# Designing a nanobody against a 4'-phosphopantetheinyl transferase

Target, a 4'-phosphopantetheinyl transferase from Cyanobacteriota: MYVESELTDGVVGLGIDIASIHRIAKFIDRYDRETLLMLFTPTEIERCQSNCDRDRSYAICFATKEAVGKALGTGLVGIDWNEIEANITHNKIAIALYGKARMQAIERGIQTWIAQWLCWDDHILVHVLAYSEASRE

Starting nanobody: EVQLVESGGGVVQPGRSLRLSCAASGFTISSYAMSWVRQAPGKGLEWIGDIRPGGLISYNPSLKSLVTISRDDSTNTLYLQMNSLRAEDTAIYYCAKANYLGNYTEYLWGKGTLVTVSS

Predicted complex (target, then binder):
Amino acid sequence: MYVESELTDGVVGLGIDIASIHRIAKFIDRYDRETLLMLFTPTEIERCQSNCDRDRSYAICFATKEAVGKALGTGLVGIDWNEIEANITHNKIAIALYGKARMQAIERGIQTWIAQWLCWDDHILVHVLAYSEASRE
Amino acid sequence: EVQLVESGGGVVQPGRSLRLSCAASGFTISSYAMSWVRQAPGKGLEWIGDIRPGGLISYNPSLKSLVTISRDDSTNTLYLQMNSLRAEDTAIYYCAKANYLGNYTEYLWGKGTLVTVSS
């Protein structure tokens, strides 16, 4: 194994973001579906709208996109927000990447994403780790 | 068990076209993001494009005019059509599937299919 980041073997990126549920709720309530599709995938919108905790679900999706951008090391520069999709399951998040976000991840050698969320009061925190699969070899 | 099997590679003359296939088993191809990626000799991985579960396709801007991605849900197969092939298109071509495992996502890759464009 020639990956020498021994503190966090295989980790090539880290992203953390905190979002206010209330602020996200106000944003969601302001805009129609067409505008929301600029930020969220159709799957995200469908899942959030059917969730009993709608506002929190949207906040998690929003924070995930920010956290992924940080883990990529570029923020969301050159990436459309709806190219990053959060699939929320309990306290876990499965991340799907598309388009330019997918391109950047592949070219950085990112094979694995790990993401979770935590909630307290009016805030959620998402943390995202990006791993290189080259460590398998 | 999940498998991805690429096929359709081989030796082809410059200027010709070639269609690659990625046969998927163990999952429904339309339910996941699928990607084509290639690696030329001595180079890093190059993303070609992807297709989303809803059918939206995105391409690497540098390859957009040269390639077409399609998916046949009835045969669970992903395709890559390549046109006007040049020597620099010589590479191993892979398909990849996003694999969601609770709090983490990894990509599953096929073994690849070699395309050689003979000069």
């Amino acid at each position: 194994m020639y990956v020498e980041s021994e503190l966090t073997d295989g980790v090539v990126g880290l992203g953390i973001d905190i979002a206010s549920i209330h602020r996200i709720a106000k944003f969601i309530d302001r805009y129609d579906r067409e505008t929301l599709l600029m930020l969220f995938t159709p799957t995200e919108i469908e899942r959030c709208q059917s969730n009993c905790d709608r506002d929190r679900s949207y906040a998690i999706c929003f924070a995930t996109k920010e956290a992924v951008g940080k883990a990529l090391g570029t923020g969301l520069v050159g990436i459309d927000w709806n190219e990053i999709e959060a699939n929320i399951t309990h306290n876990k998040i499965a991340i799907a990447l598309y388009g330019k976000a997918r391109m950047q991840a592949i070219e950085r050698g990112i094979q694995t994403w790990i993401a979770q969320w935590l909630c307290w009061d009016d805030h959620i925190l998402v943390h995202v780790l990006a791993y290189s699969e080259a460590s398998r070899e | 068990e999940v498998q991805l099997v690429e096929s359709g590679g081989g030796v082809v003359q410059p200027g010709r076209s070639l269609r690659l296939s990625c046969a998927a088993s163990g999952f429904t191809i339309s339910s996941y993001a699928m990607s084509w990626v290639r690696q030329a000799p001595g180079k890093g991985l190059e993303w070609i494009g992807d297709i989303r579960p809803g059918g939206l396709i995105s391409y690497n801007p540098s390859l957009k005019s040269l390639v077409t991605i399609s998916r046949d849900d009835s045969t669970n197969t992903l395709y890559l059509q390549m046109n006007s092939l040049r020597a620099e298109d010589t590479a191993i071509y892979y398909c990849a599937k996003a694999n969601y495992l609770g709090n983490y996502t990894e990509y599953l890759w096929g073994k690849g299919t070699l395309v050689t464009v003979s000069s």

The site combines target strands around A94 and T112, a target loop bearing Y98 and G99, and a target helix bearing R102, M103 and I106. The binder's CDR3 lies along the strands, CDR1 and CDR2 meet the loop, and framework residues cover the helix.

Numbering is sequential along each chain, not by antibody convention, and residues are the binder's unless marked as the target's. All structures and effects here are model predictions, untested by experiment.

## The helix and the strand edge

The first mutant combines G54D in CDR2 with A98D in CDR3, where neither original residue steadily contacts the target. Is it worse at binding than the starting design?

Result: No, it is predicted to be far better, and both swaps enter the running best. D98 forms a salt bridge with target R102, while W47, D50 and N60 gain helix contacts and Y100 and N103 lose some strand contacts. Since D54 finds no steady partner, charge pairing at D98 is the likelier explanation, though neither swap is tested alone.

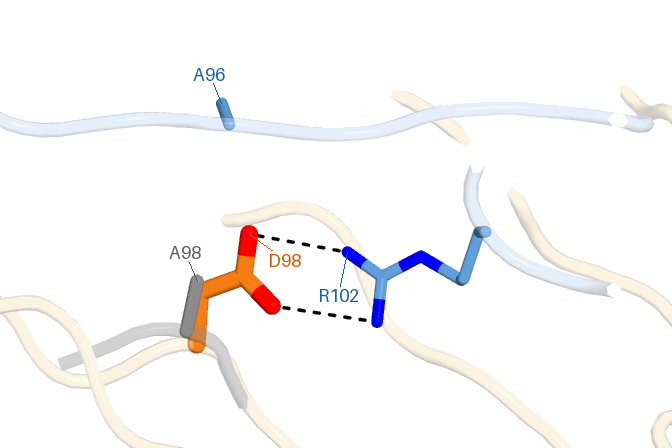
A98D beside target A96 and R102, with the old side chain gray, the new one orange and target residues blue. Dashes in these pictures mark polar contacts in a single prediction; the text follows the consensus of the predictions, so the two can differ.

T105 hydrogen-bonds to the backbone of target I95 and W113. Y107 rests against target I106, I110 and Q111, and hydrogen-bonds to target Q111 and W113. How do T105Q and Y107L affect the favourability of binding?

Result: It is essentially unaffected in the model. Q105 lies against target I95 and W113, while L107 loses the tyrosine's packing. Both keep their backbone pairing with the strand, which may be why binding holds.

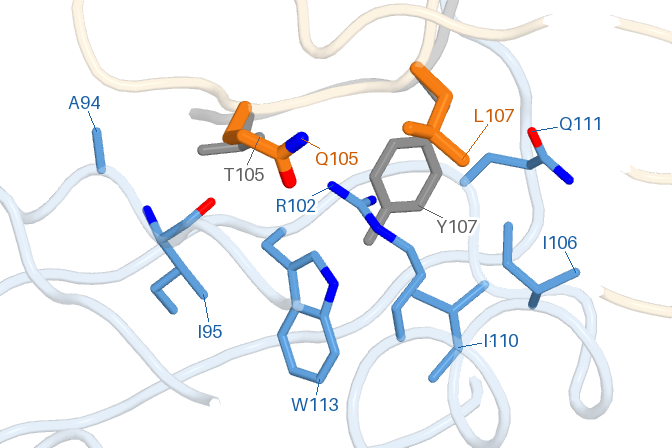
T105Q and Y107L near target I95, I106, Q111 and W113.

R52 leans on target Y98, and T105 bonds to the strands. Would you regret ordering R52M with T105W?

Result: Probably, as predicted binding gets far worse. The mutant cannot be placed reliably, so its contacts are unknown. Tryptophan may crowd the strands, but either swap could be responsible.

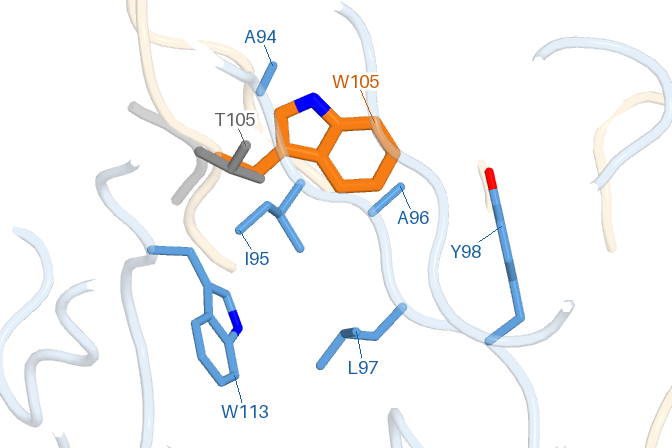
T105W near target A94, I95, A96 and W113.

S35 hydrogen-bonds to target R102. D50 forms a salt bridge with that arginine and bonds to the backbone of target G99. Do S35E and D50F reduce binding?

Result: Yes, predicted binding drops sharply, with no dependable pose. Phenylalanine cannot supply the aspartate's polar bonds, and the added glutamate apparently does not compensate.

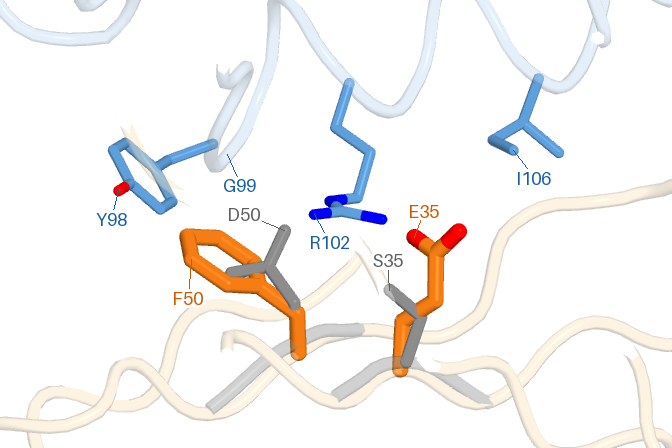
S35E and D50F, overlaid on the earlier pose, near target G99 and R102.

T105 and Y107 pair their backbones with target W113 and Q111, respectively. Is the T105G, Y107P mutant worse at binding than the running best?

Result: Yes, it is predicted to be far worse, and its placement is uncertain. Proline lacks a backbone NH and glycine adds flexibility, so together they may undo the pairing.

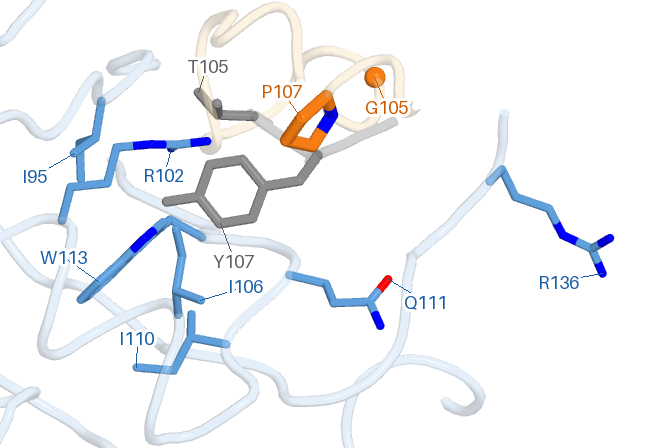
T105G and Y107P near target I95, Q111 and W113.

## The target loop and neighbouring strands

A33 sits against target Y98, while Y100 only grazes target A94, I95 and A96. How do A33D and Y100T affect the favourability of binding?

Result: It goes down steeply in the model, and no convincing complex emerges. Burying a charge against the target's aromatic ring could be costly, as could losing a tyrosine that may shape CDR3.

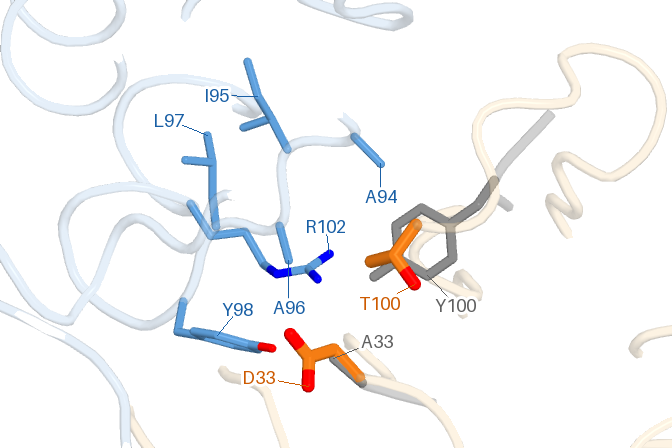
A33D and Y100T, overlaid on the earlier pose, near target A96 and Y98.

D50 holds target G99 and R102, and T105 holds target I95 and W113. Would you regret ordering D50P with T105M?

Result: Probably, since computed binding is far weaker, with no trustworthy pose. Proline removes the salt-bridging charge and may distort the binder's strand; methionine's share is unknown.

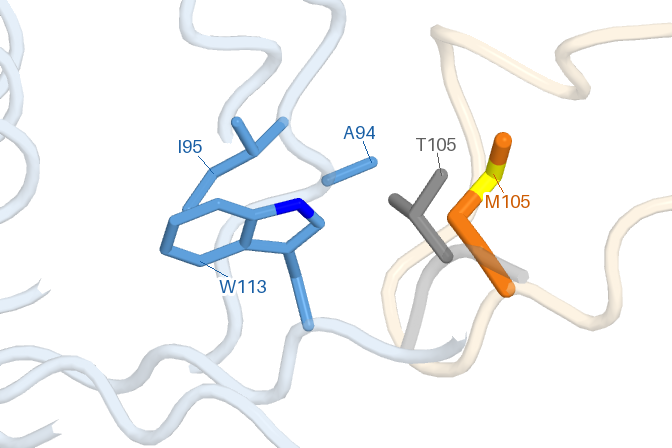
T105M, overlaid on the earlier pose, near target A94, I95 and W113.

N99 has no steady target partner, whereas the T105 hydroxyl bonds to target I95. What do N99D and T105Q do to affinity?

Result: They greatly lower predicted affinity. D99 remains unpartnered, Q105 touches target I95 and keeps its backbone pairing, and Y107 loses its bond to target W113. These small changes hardly explain the drop. Because T105Q is tolerated alongside Y107L, suspicion falls tentatively on the extra charge beside D98.

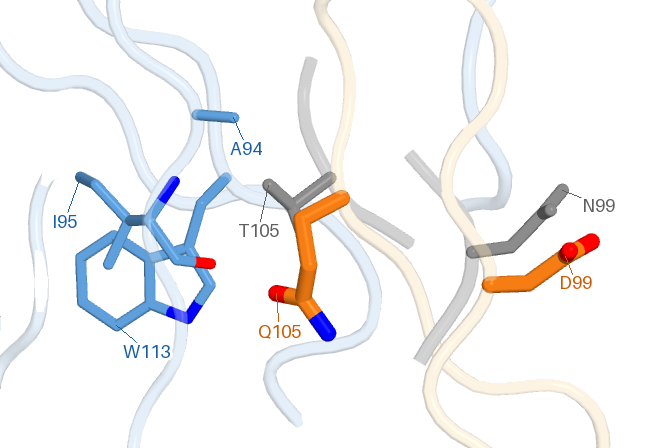
N99D and T105Q with target A94, I95 and W113.

R52 contacts target Y98, and Y104 lies across target T112 and I114. What do R52Y and Y104V do to affinity?

Result: Modelled affinity falls a long way. Y52 touches target Y98 and bonds to the backbone of target G99, while V104 retains only target I114. The binder shifts, separating A33 from target Y98 and breaking D50's bond to target G99. The new bond may come at the expense of a better overall fit.

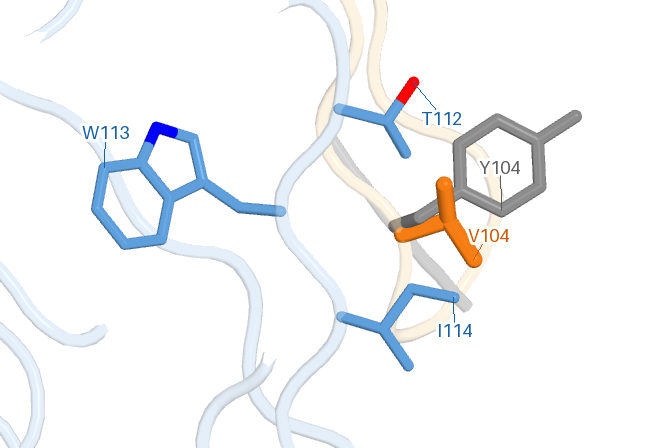
Y104V beside target T112, W113 and I114.

T105I replaces the threonine bonded to target I95 and W113 with a nonpolar residue that is also beta-branched. Does this swap reduce binding?

Result: No, it increases predicted binding and joins the running best. I105 nestles against target A94 and A96, and its backbone bonds to target T112. N103 gains a bond to target T89, although Y104 loosens from target T112 and Y107 loses its bond to target W113. The alanines probably offer a small hydrophobic patch that suits isoleucine.

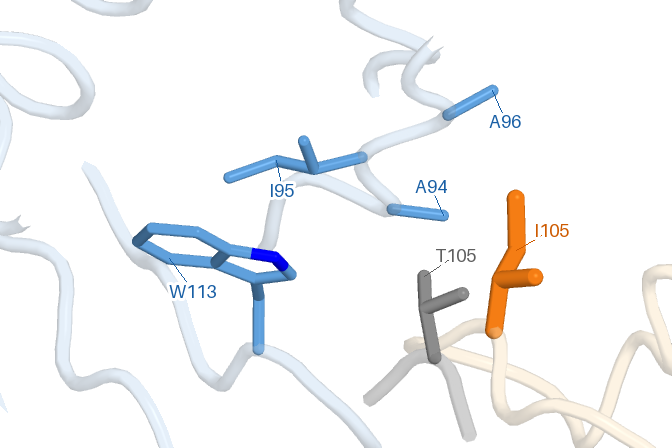
T105I beside target A94, I95, A96 and W113.

## CDR3 along the strands

E106 brushes target Q111 and T112. Y107 now touches target I106 and Q111, pairing backbones with the latter. Is the E106V, Y107H mutant worse at binding than the running best?

Result: Yes, far worse by prediction, and no reliable pose is found. Histidine may cover the target less well than tyrosine, and losing the glutamate could add to the cost.

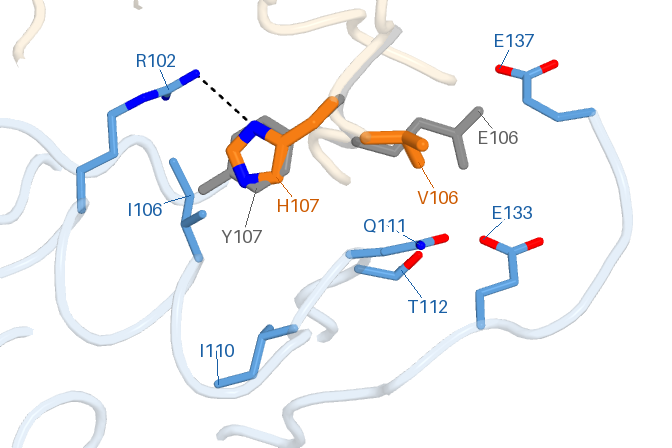
E106V and Y107H near target I106, Q111 and T112.

I105 covers target A94 and A96. How does I105R alone affect the favourability of binding?

Result: Computed favourability plunges, leaving the pose unresolved. A long, charged side chain is probably a poor match for this small nonpolar patch.

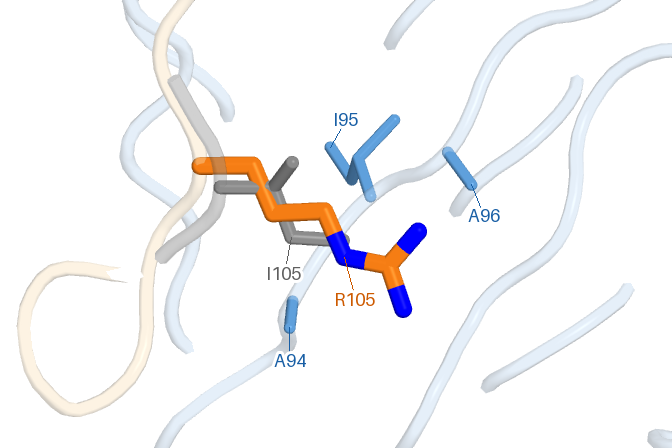
I105R beside target A94, I95 and A96.

E106 makes only glancing contact with target Q111 and T112. Would you regret ordering E106L?

Result: Probably, as binding is predicted to weaken. L106 sits more closely against both residues, so the contacts do not explain the loss. Charge may matter, since E106 forms a salt bridge with target R136 in the starting design.

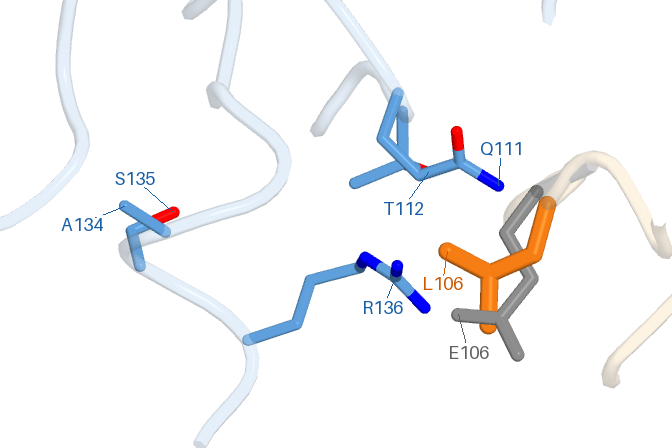
E106L near target Q111, T112 and R136.

## Across the loop, helix and strands

R52 rests on target Y98, while Y104 now only skims target A94, T112 and W113. What do R52Y and Y104F do to affinity?

Result: They lower predicted affinity severely, and the binder has no clear placement. Both mutants containing R52Y fare badly, suggesting that tyrosine fits poorly there, but both also remove the Y104 hydroxyl.

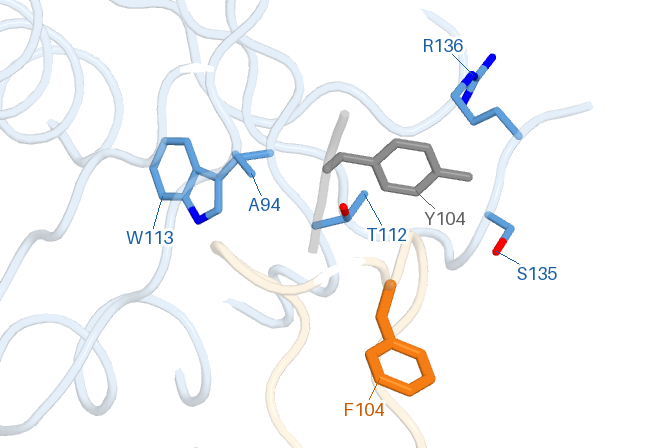
Y104F, overlaid on the earlier pose, near target A94, T112 and W113.

A33 and D50 both touch target Y98, and D50 also bonds to target G99 and R102. Do A33S and D50S reduce binding?

Result: Yes, modelled binding is much weaker, with no credible pose. Serine cannot replace the salt bridge, a plausible cause given that every mutant lacking D50 does poorly, though each carries a second swap.

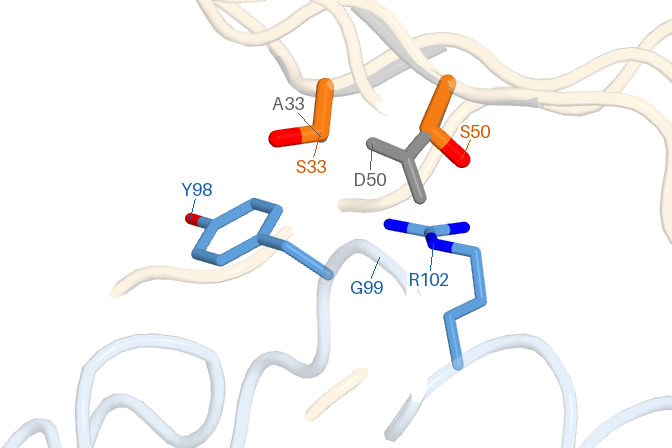
A33S and D50S, overlaid on the earlier pose, near target Y98, G99 and R102.

I105 lies on target A94 and A96, and Y107 on target I106 and Q111. Is the I105Q, Y107E mutant worse at binding than the running best?

Result: Yes, it is predicted to be far worse. The binder moves, leaving Q105 in faint contact with target T112, A134 and R136 and E107 without a steady partner. D50 loses its salt bridge to target R102. Removing nonpolar surface at both positions probably unseats CDR3.

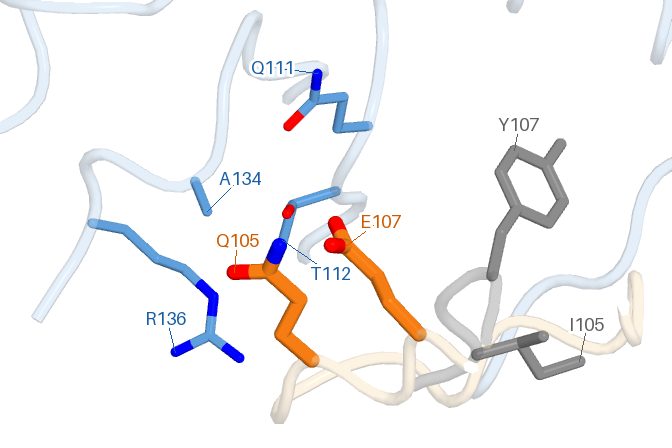
I105Q and Y107E near target Q111, T112, A134 and R136, with the old binder overlaid on the new pose.

S35 bonds to target R102, and E106 lightly touches target Q111 and T112. How do S35Y and E106K affect the favourability of binding?

Result: It falls sharply in the model. Y35 presses against and bonds to target R102 and also bonds to the backbone of target L97, while K106 has no steady contact. L45, W47 and D50 lose helix contacts. Tyrosine's bulk may pry the interface apart, and the charge reversal may contribute.

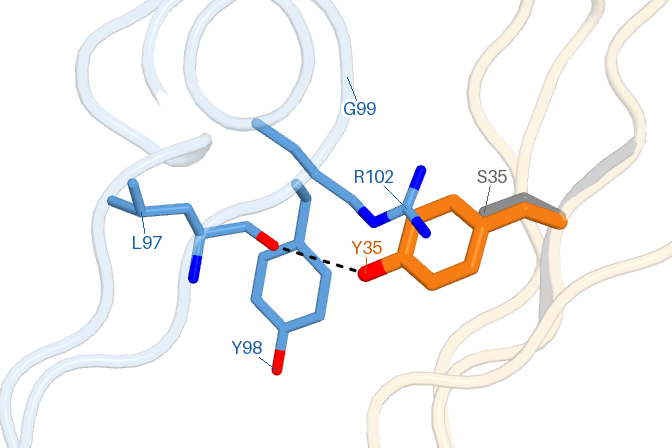
S35Y near target L97 and R102, with the old binder overlaid on the new pose.

## The whole interface

The best design carries G54D, A98D and T105I, and is predicted to bind far better than the start, in a confidently modelled complex.

Its sequence: EVQLVESGGGVVQPGRSLRLSCAASGFTISSYAMSWVRQAPGKGLEWIGDIRPDGLISYNPSLKSLVTISRDDSTNTLYLQMNSLRAEDTAIYYCAKDNYLGNYIEYLWGKGTLVTVSS

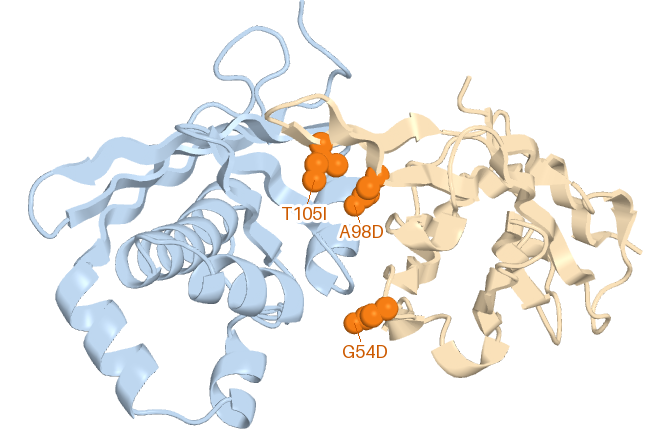
The final complex, with the target pale blue, the binder pale orange and the changed side chains as orange spheres.

The predictions favour aspartates at binder positions 50 and 98, paired with target R102 and supported by a small, hydrogen-bonding S35. Hydrophobic V37, L45, W47 and W109 cover the helix around target I106, while A33 and R52 meet target Y98. Along the strands, the model prefers branched, nonpolar I105 over target A94 and A96, and a residue at 107 that keeps its backbone paired with target Q111, as tyrosine does and leucine can.

They argue directly against arginine at 105 and leucine at 106, where glutamate does better. Less certainly, because the swaps come in pairs, they discourage removing D50, enlarging S35, making A33 polar, replacing R52 or Y104, adding charge at 99, or putting glycine or proline into the paired stretch of CDR3.